Nanobody design review: a DinB family protein

The target was a DinB family protein from Bacteroidota, possibly a single domain of it.

Target sequence: MQKQIADRIIFLCDVLPDKFRQIPAADFQTWPQPTKWSQQEILGHLIDSAANNHQRFVRGQIEDTPTVFYQQDQWVNIQAYQQENKDILISLWESYNRHLAHVITQVANENLEKECRGKDGSTVTLAFLIEDYLRHLEHHLHQIIVY

Starting nanobody, numbered sequentially: QVQLQESGGGLVQAGGSLTLSCAVSGLISSLDRMGWFRQAPGKEREFVAAIITGNGYSYYTDSVKGRFTISRDNAKNTVFLQMNSLKPEDTAVYYCAATRRLSDNVLYFEDNVDYWGQGTQVTVSS

Modelled complex:
């Protein structure tokens, strides 16, 4: 499970950054609707997702049911991804996800049943969080580019 | 458009069981997650249970773990909440909820609900 998910993340990192760089900057920054993220803001959200799931994958193995959640819309807004350099965002997304793929491979099987807690008090396992990270990642990547 | 209609609420004695149903109609294939919330008198609405439509993973608030089970019948487009070992503290209006929005805050469904049902009253007497 961990290896398959990590291999998929590495594949995405091998293929997608060059495709992102080929998207014209004007298109990358276009808001499709007043209340929707641009492609650049979606990529920023995926960096935020990487940061918060990094916390879950590491702290979930060390702490007893750590609480990890974030206000994703506020994070994108406050960090102003729309105004940041496109190449910096692409490089950060790639490097962070290569690192997360490594972290995922290092999660021992006996730790997969350890849990994290959400804002509402509910809990899920690390096994679920690792699978859900990839599902969420590809959901948003498909909003940026066809692959 | 998606429409949600709950049924199955009522009065039950403590220790009893009840099954809530949520009939889902409209553009069902666009939904990422469905679930149940509840609101007790004088309290804020709180998360109870959710199921992810793509893979069937379900999760629960701590106070109902082991007593409640969420399930889905894809053929009938219906979501169920089986409530066992009911307590007076479970008394609330129960709302079916759904979202199209995928969030990696898996445990933070409340801020991403796109569709709400009308609610069904569950009353657990001592």
């Amino acid at each position: 499970m961990q290896k398959q998910i990590a291999d998929r993340i590495i594949f995405l990192c091998d293929v997608l950054p060059d495709k992102f760089r080929q998207i014209p900057a004007a298109d990358f920054q276009t808001w499709p609707q007043p209340t929707k993220w641009s492609q650049q803001e979606i990529l920023g959200h995926l960096i935020d997702s990487a940061a918060n799931n990094h916390q879950r994958f590491v702290r979930g193995q060390i702490e007893d049911t750590p609480t990890v959640f974030y206000q994703q819309d506020q994070w994108v807004n406050i960090q102003a991804y729309q105004q940041e350099n496109k190449d910096i965002l692409i490089s950060l997304w790639e490097s962070y996800n290569r690192h997360l793929a490594h972290v995922i491979t290092q999660v021992a099987n006996e730790n997969l049943e350890k849990e994290c807690r959400g804002k509402d008090g509910s809990t899920v396992t690390l096994a679920f969080l690792i699978e859900d990270y990839l599902r969420h990642l590809e959901h948003h990547l498909h909003q940026i580019i066809v692959y | 458009q998606v429409q949600l209609q709950e049924s199955g609420g009522g009065l039950v004695q403590a220790g009893g069981s009840l099954t809530l149903s949520c009939a889902v109609s409209g553009l069902i294939s666009s939904l990422d997650r469905m679930g149940w919330f509840r609101q007790a008198p004088g309290k804020e609405r709180e998360f109870v249970a959710a199921i992810i439509t793509g893979n069937g993973y379900s999760y629960y608030t701590d106070s109902v773990k082991g007593r409640f089970t969420i399930s889905r019948d894809n053929a009938k487009n219906t979501v169920f909440l089986q409530m066992n070992s009911l307590k007076p503290e479970d008394t609330a209006v129960y709302y079916c909820a759904a979202t199209r929005r995928l969030s990696d805050n898996v445990l933070y469904f409340e801020d991403n609900v796109d569709y709400w049902g009308q609610g069904t009253q569950v009353t657990v007497s001592s």

Every structure and outcome here is a computed prediction, not a laboratory measurement.

Mutant 1. The swap was leucine 107 to aspartate in the binder's CDR3, where the leucine lay against target Arg117, Gly118 and Ser122 through Val124. When it came to this swap, predicted binding got worse. No reliable pose emerged; in this loop arrangement, a charge was probably costly to bury.

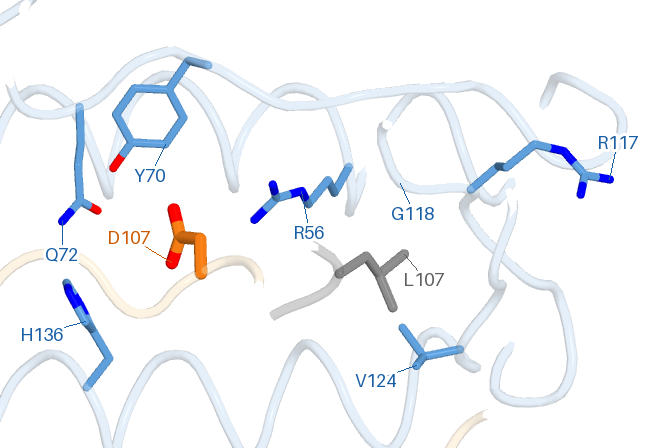
Leucine 107 to aspartate near target Arg117, Gly118 and Val124, with the old side chain gray, the new orange and target residues blue. Throughout, dashed lines are the polar contacts of just the one model drawn; the description keeps to bonds found in a majority of the models.

Mutant 2. Tyrosine 57 to proline changed a CDR2 residue resting on target Phe128. The predicted verdict was a loss. The binder could not be placed with confidence, perhaps because proline removed the aromatic contact and constrained the backbone.

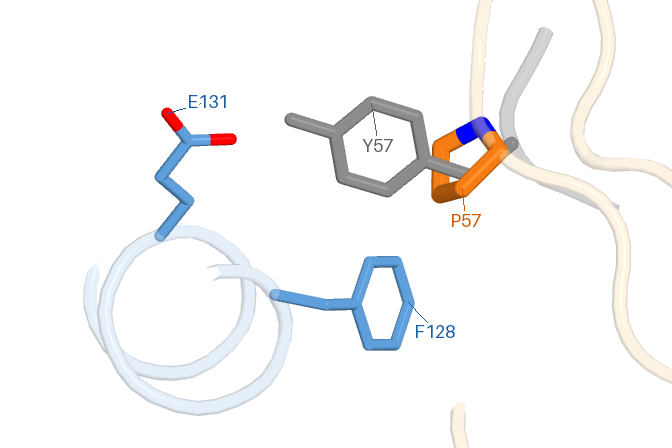
Tyrosine 57 to proline, with target Phe128 and Glu131.

Mutant 3. This combined tyrosine 57 to arginine, leucine 102 to glutamine and leucine 107 to tyrosine. The old residues touched, respectively, the target's Phe128, its helix at Arg135, His136 and His139, and its strands around Val124. In short, binding was predicted to weaken. The pose was uncertain, and with three nonpolar contacts altered, no single swap could be blamed.

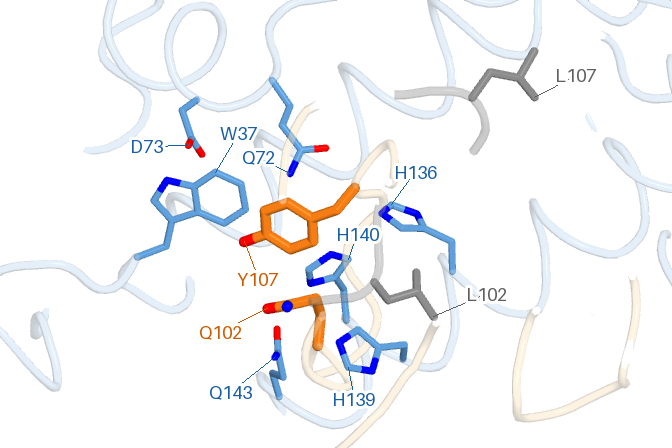
Leucine 107 to tyrosine and leucine 102 to glutamine, with target Gln72, His136 and His139.

Mutant 4. Asparagine 105 to phenylalanine replaced a CDR3 residue that hydrogen-bonded to target Arg56 and the Tyr70 backbone, and leaned on Phe69 and Tyr70. The model expected binding to hold about steady, and the swap was not kept. The ring settled against target Gln72, while binder Ser103 lost its bond to that residue. New packing may have offset the lost polar contacts.

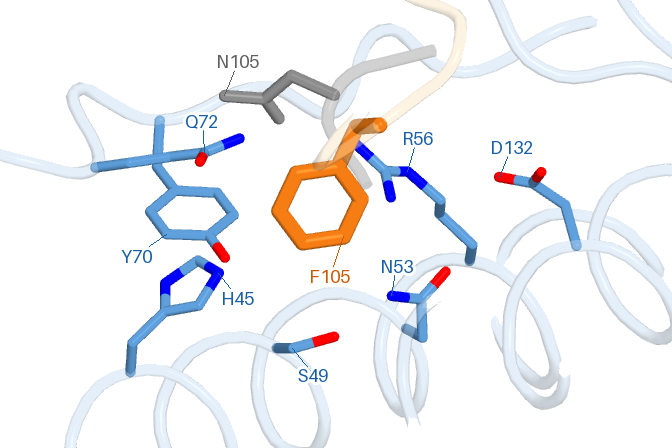
Asparagine 105 to phenylalanine, with target Arg56, Tyr70 and Gln72.

Mutant 5. Aspartate 104 to leucine altered a CDR3 residue whose side chain hydrogen-bonded to target Ser49, Asn53 and Tyr70, and whose backbone bonded to Arg56. Predicted binding strength fell below that of the best design so far. No dependable pose remained, plausibly because leucine could not satisfy this polar pocket.

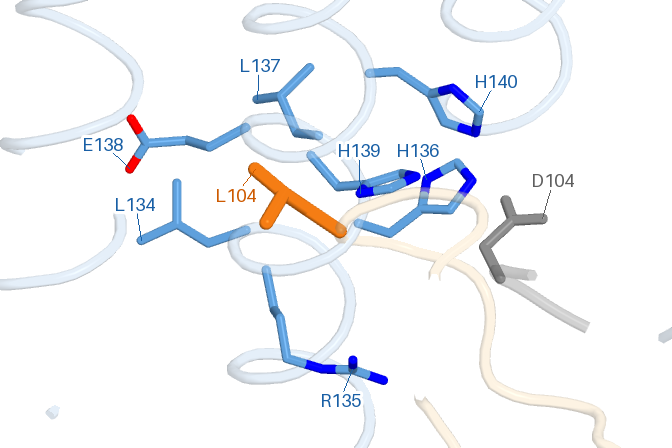
Aspartate 104 to leucine, with target Arg135, His136 and His139.

Mutant 6. Isoleucine 52 to glutamate changed CDR2's other contact with target Phe128. With this swap, modelled binding got worse. The placement was unreliable, and a carboxylate was probably a poor partner for the aromatic face.

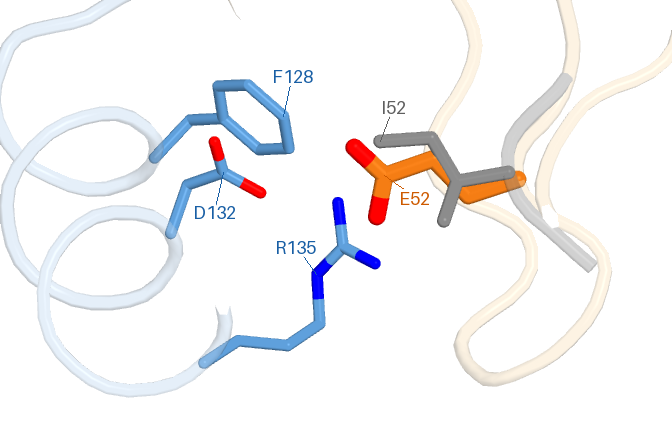
Isoleucine 52 to glutamate, with target Phe128, Asp132 and Arg135.

Mutant 7. Serine 103 to tyrosine replaced a CDR3 residue hydrogen-bonded to target Gln72. The computed verdict was a loss. No convincing complex formed; a rigid ring may have fitted badly in these polar surroundings.

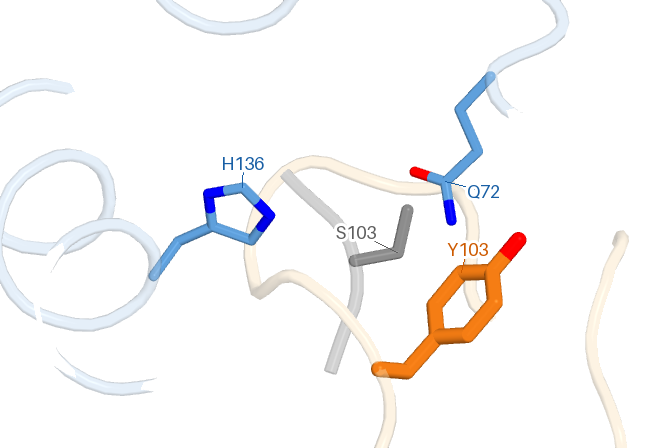
Serine 103 to tyrosine, with target Gln72 and His136.

Mutant 8. Leucine 107 to tyrosine, now alone, changed the contact with the target's strands around Gly118 and Val124. The short version was a prediction of weaker binding. The pose was again uncertain, suggesting that this spot disfavored a larger ring. This swap could have sufficed to spoil mutant 3.

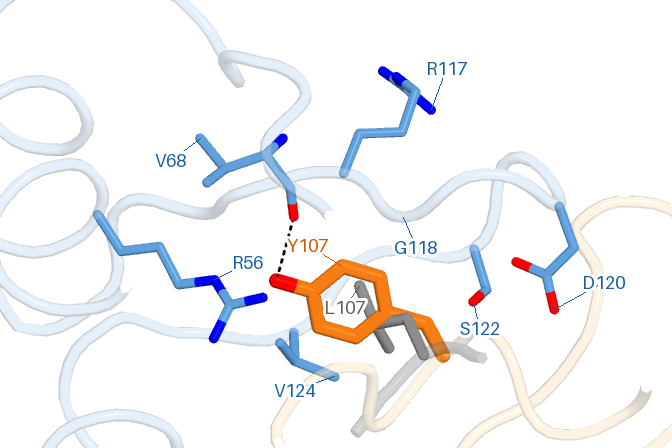
Leucine 107 to tyrosine, with target Arg117, Gly118 and Val124.

Mutant 9. Tyrosine 57 to serine put a small polar residue where the ring had met target Phe128. The model expected binding to fall, and found no trustworthy pose. Since serine lacks proline's backbone constraint, the two results together pointed to the tyrosine side chain itself.

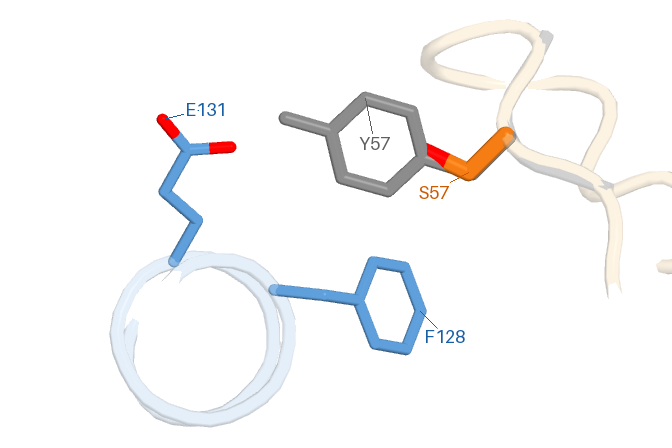
Tyrosine 57 to serine, with target Phe128 and Glu131.

Mutant 10. The swaps were isoleucine 52 to methionine and tyrosine 57 to arginine, both at target Phe128, and aspartate 104 to glutamate, in the pocket of target Ser49, Asn53 and Tyr70. Predicted binding was weaker than for the best design so far, still the starting nanobody. No pose was credible. Glutamate's extra length might have misplaced the charge, but either CDR2 swap could also have been responsible.

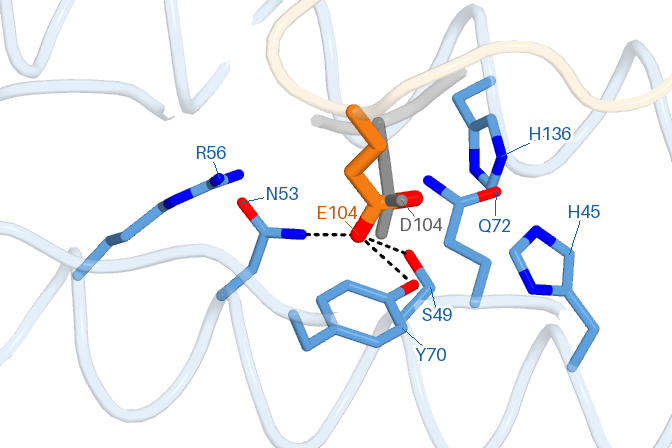
Aspartate 104 to glutamate, with target Ser49, Asn53, Arg56 and Tyr70.

Mutant 11. Arginine 101 to tyrosine changed a CDR3 residue with no lasting target contact. Here, predicted binding got better, and this became the best design so far. The tyrosine made no lasting contact either, so the contacts did not explain the gain.

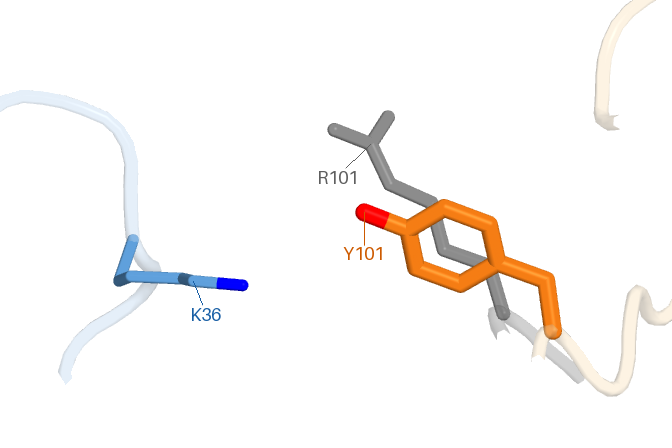
Arginine 101 to tyrosine, with target Lys36.

Mutant 12. This combined methionine 34 to valine in CDR1, serine 103 to glutamate and asparagine 105 to phenylalanine. The methionine had no stable target contact, the serine bonded to target Gln72, and the asparagine to target Arg56 and Tyr70. The predicted verdict was a gain, and all three were kept.

Binder Val34 stayed out of contact, Glu103 grazed target Arg135, His136, His139 and His140, and Phe105 met target Gln72. Binder Tyr60 gained a backbone hydrogen bond with target Thr123, while binder Asp32 lost its salt bridge to target Arg135. Phe105 alone had been neutral earlier, so the gain probably involved the other swaps or the combination.

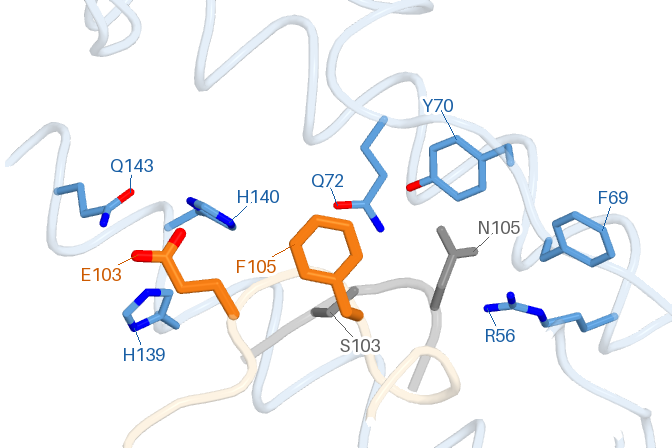
Asparagine 105 to phenylalanine and serine 103 to glutamate, with target Gln72, His139 and His140.

Mutant 13. Valine 106 to glycine removed a CDR3 side chain that rested on target Phe128. In short, better binding was predicted, and the swap was kept. The glycine only brushed the target, around Arg56, Phe69 and Lys119, but binder Asp104 gained hydrogen bonds to target Ser49 and Asn53. Glycine's flexibility may have let the loop seat better.

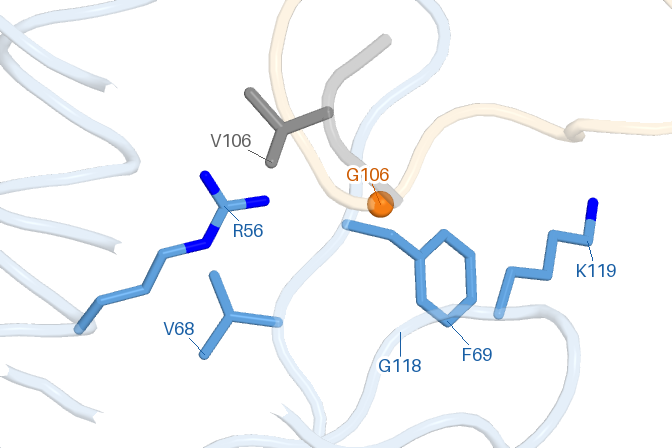
Valine 106 to glycine, with target Arg56, Phe69 and Lys119.

Mutant 14. The swaps were serine 29 to aspartate in CDR1, isoleucine 52 to tyrosine and leucine 107 to aspartate. The serine had no regular partner, the isoleucine touched target Phe128, and the leucine by now lay against target Gln72. The model expected binding to rise, and all three were carried forward.

Binder Tyr52 covered both target Phe128 and Arg135, and binder Asp32 regained its salt bridge. Binder Asp29 made no steady contact, and Asp107 only skimmed target Gln72. No swap could be credited alone. Aspartate 107 was probably tolerable now, unlike in mutant 1, because that position had left the target's strands.

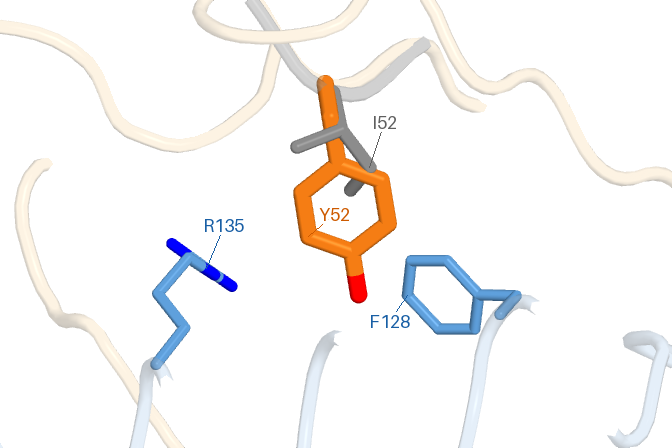
Isoleucine 52 to tyrosine, with target Phe128 and Arg135.

Mutant 15. This combined tyrosine 52 to methionine, tyrosine 57 to tryptophan and aspartate 104 to serine. Both tyrosines touched target Phe128, with Tyr57 also meeting target Val124 and the Thr125 backbone. The aspartate held its pocket bonds and a salt bridge to target Arg56. Predicted binding strength was far below that of the best design so far. No reliable pose survived, likely because the aromatic patch and the polar pocket were disturbed together.

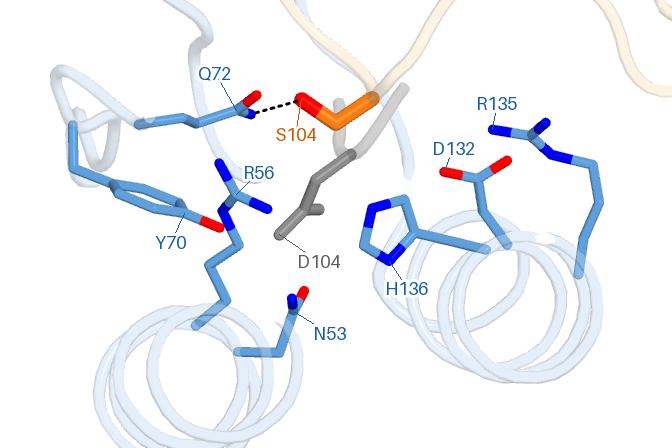
Aspartate 104 to serine, with target Asn53, Arg56 and Tyr70.

Mutant 16. Phenylalanine 109 to leucine changed a CDR3 residue in marginal contact with target Asp120. When it came to this swap, predicted binding improved, and it was kept. The leucine packed against target Asp120, which binder Phe47 released. Binder Glu103 gained a hydrogen bond to target His45 and binder Tyr101 met target His139, while binder Leu102 lost packing on that helix. The smaller side chain may have let the loop resettle.

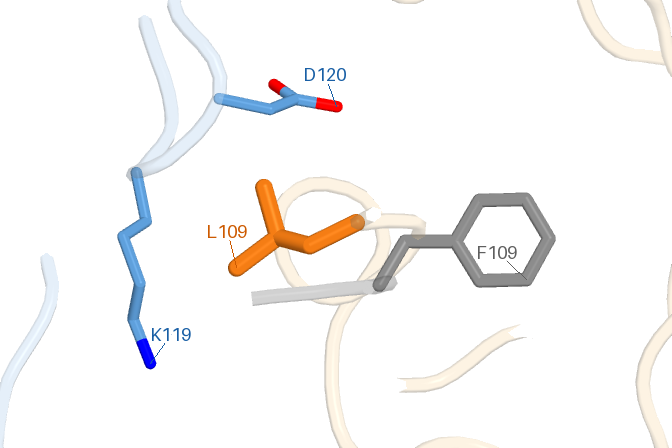
Phenylalanine 109 to leucine, with target Lys119 and Asp120.

Mutant 17. Glycine 106 to lysine replaced a residue whose backbone now hydrogen-bonded to that of target Asp120. The computed verdict was a large loss. The pose shifted, the lysine found no stable partner, and binder Glu103 lost its bonds to target His45 and His136. As with valine, a side chain here seemed to hinder the loop's fit.

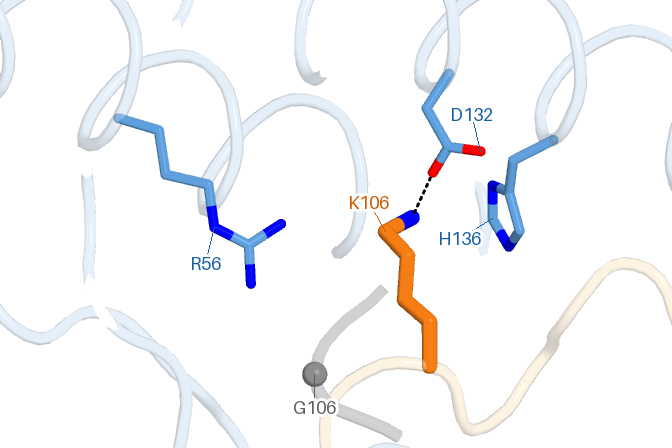
Glycine 106 to lysine, with target Arg56, Asp132 and His136.

Mutant 18. The swaps were aspartate 32 to glutamate, tyrosine 57 to leucine and glycine 106 to lysine. The old residues engaged, respectively, the target's Arg135, its Val124, Thr125 and Phe128, and its Asp120 backbone. The short version was a prediction of far worse binding, with no dependable pose. Lys106 alone had already caused a large loss, so the other two swaps could not be judged.

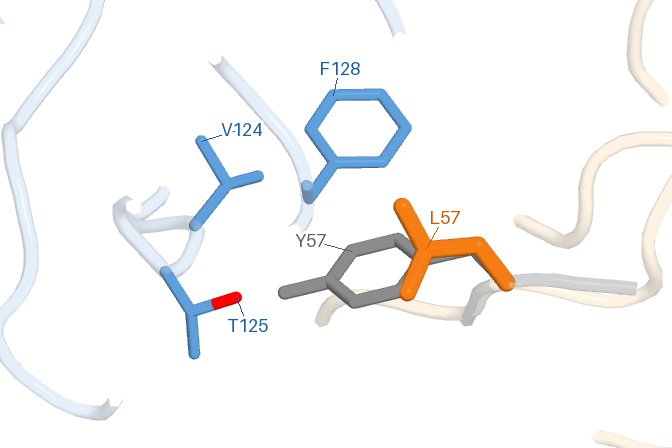
Tyrosine 57 to leucine, with target Val124, Thr125 and Phe128.

The best design overall was mutant 16, with a confidently modelled interface and far better predicted binding than the start. It carried the swaps to Asp29, Val34, Tyr52, Tyr101, Glu103, Phe105, Gly106, Asp107 and Leu109.

Final sequence: QVQLQESGGGLVQAGGSLTLSCAVSGLIDSLDRVGWFRQAPGKEREFVAAIYTGNGYSYYTDSVKGRFTISRDNAKNTVFLQMNSLKPEDTAVYYCAATRYLEDFGDYLEDNVDYWGQGTQVTVSS

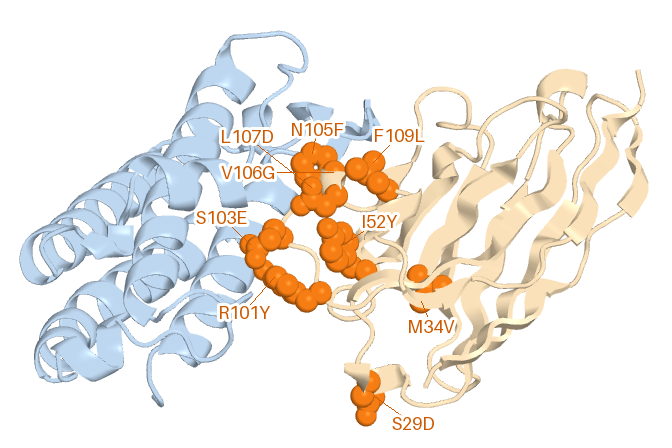
The final complex, with the target pale blue, the binder pale orange and side chains that differ from the start as orange spheres.

The predictions favored covering target Phe128 with binder Tyr52 and Tyr57, with Tyr57 and Tyr59 also on target Val124. In CDR3 they favored Asp104 paired with target Arg56, Glu103 bonded to target His45, His136 and His140, and Phe105 lying among target Arg56, Arg117, Gly118, Val124 and Leu129. Glycine at binder position 106 and leucine at 109 suited the target's Asp120 loop, and binder Tyr101 rested on target His139.

Further salt bridges joined binder Asp32, Asp62, Lys65 and Asp107 to target Arg135, Arg117, Glu115 and Lys119, respectively, though none was shown to be essential.

On the binder, the predictions argued against replacing Tyr57 or Asp104, although several replacements were tested only in combinations. They also disfavored glutamate at 52, tyrosine at 103 and a side chain at 106. Position 107 depended on context: aspartate and tyrosine were disfavored while it lay against the target's strands, and aspartate was accepted only after the loop had rearranged.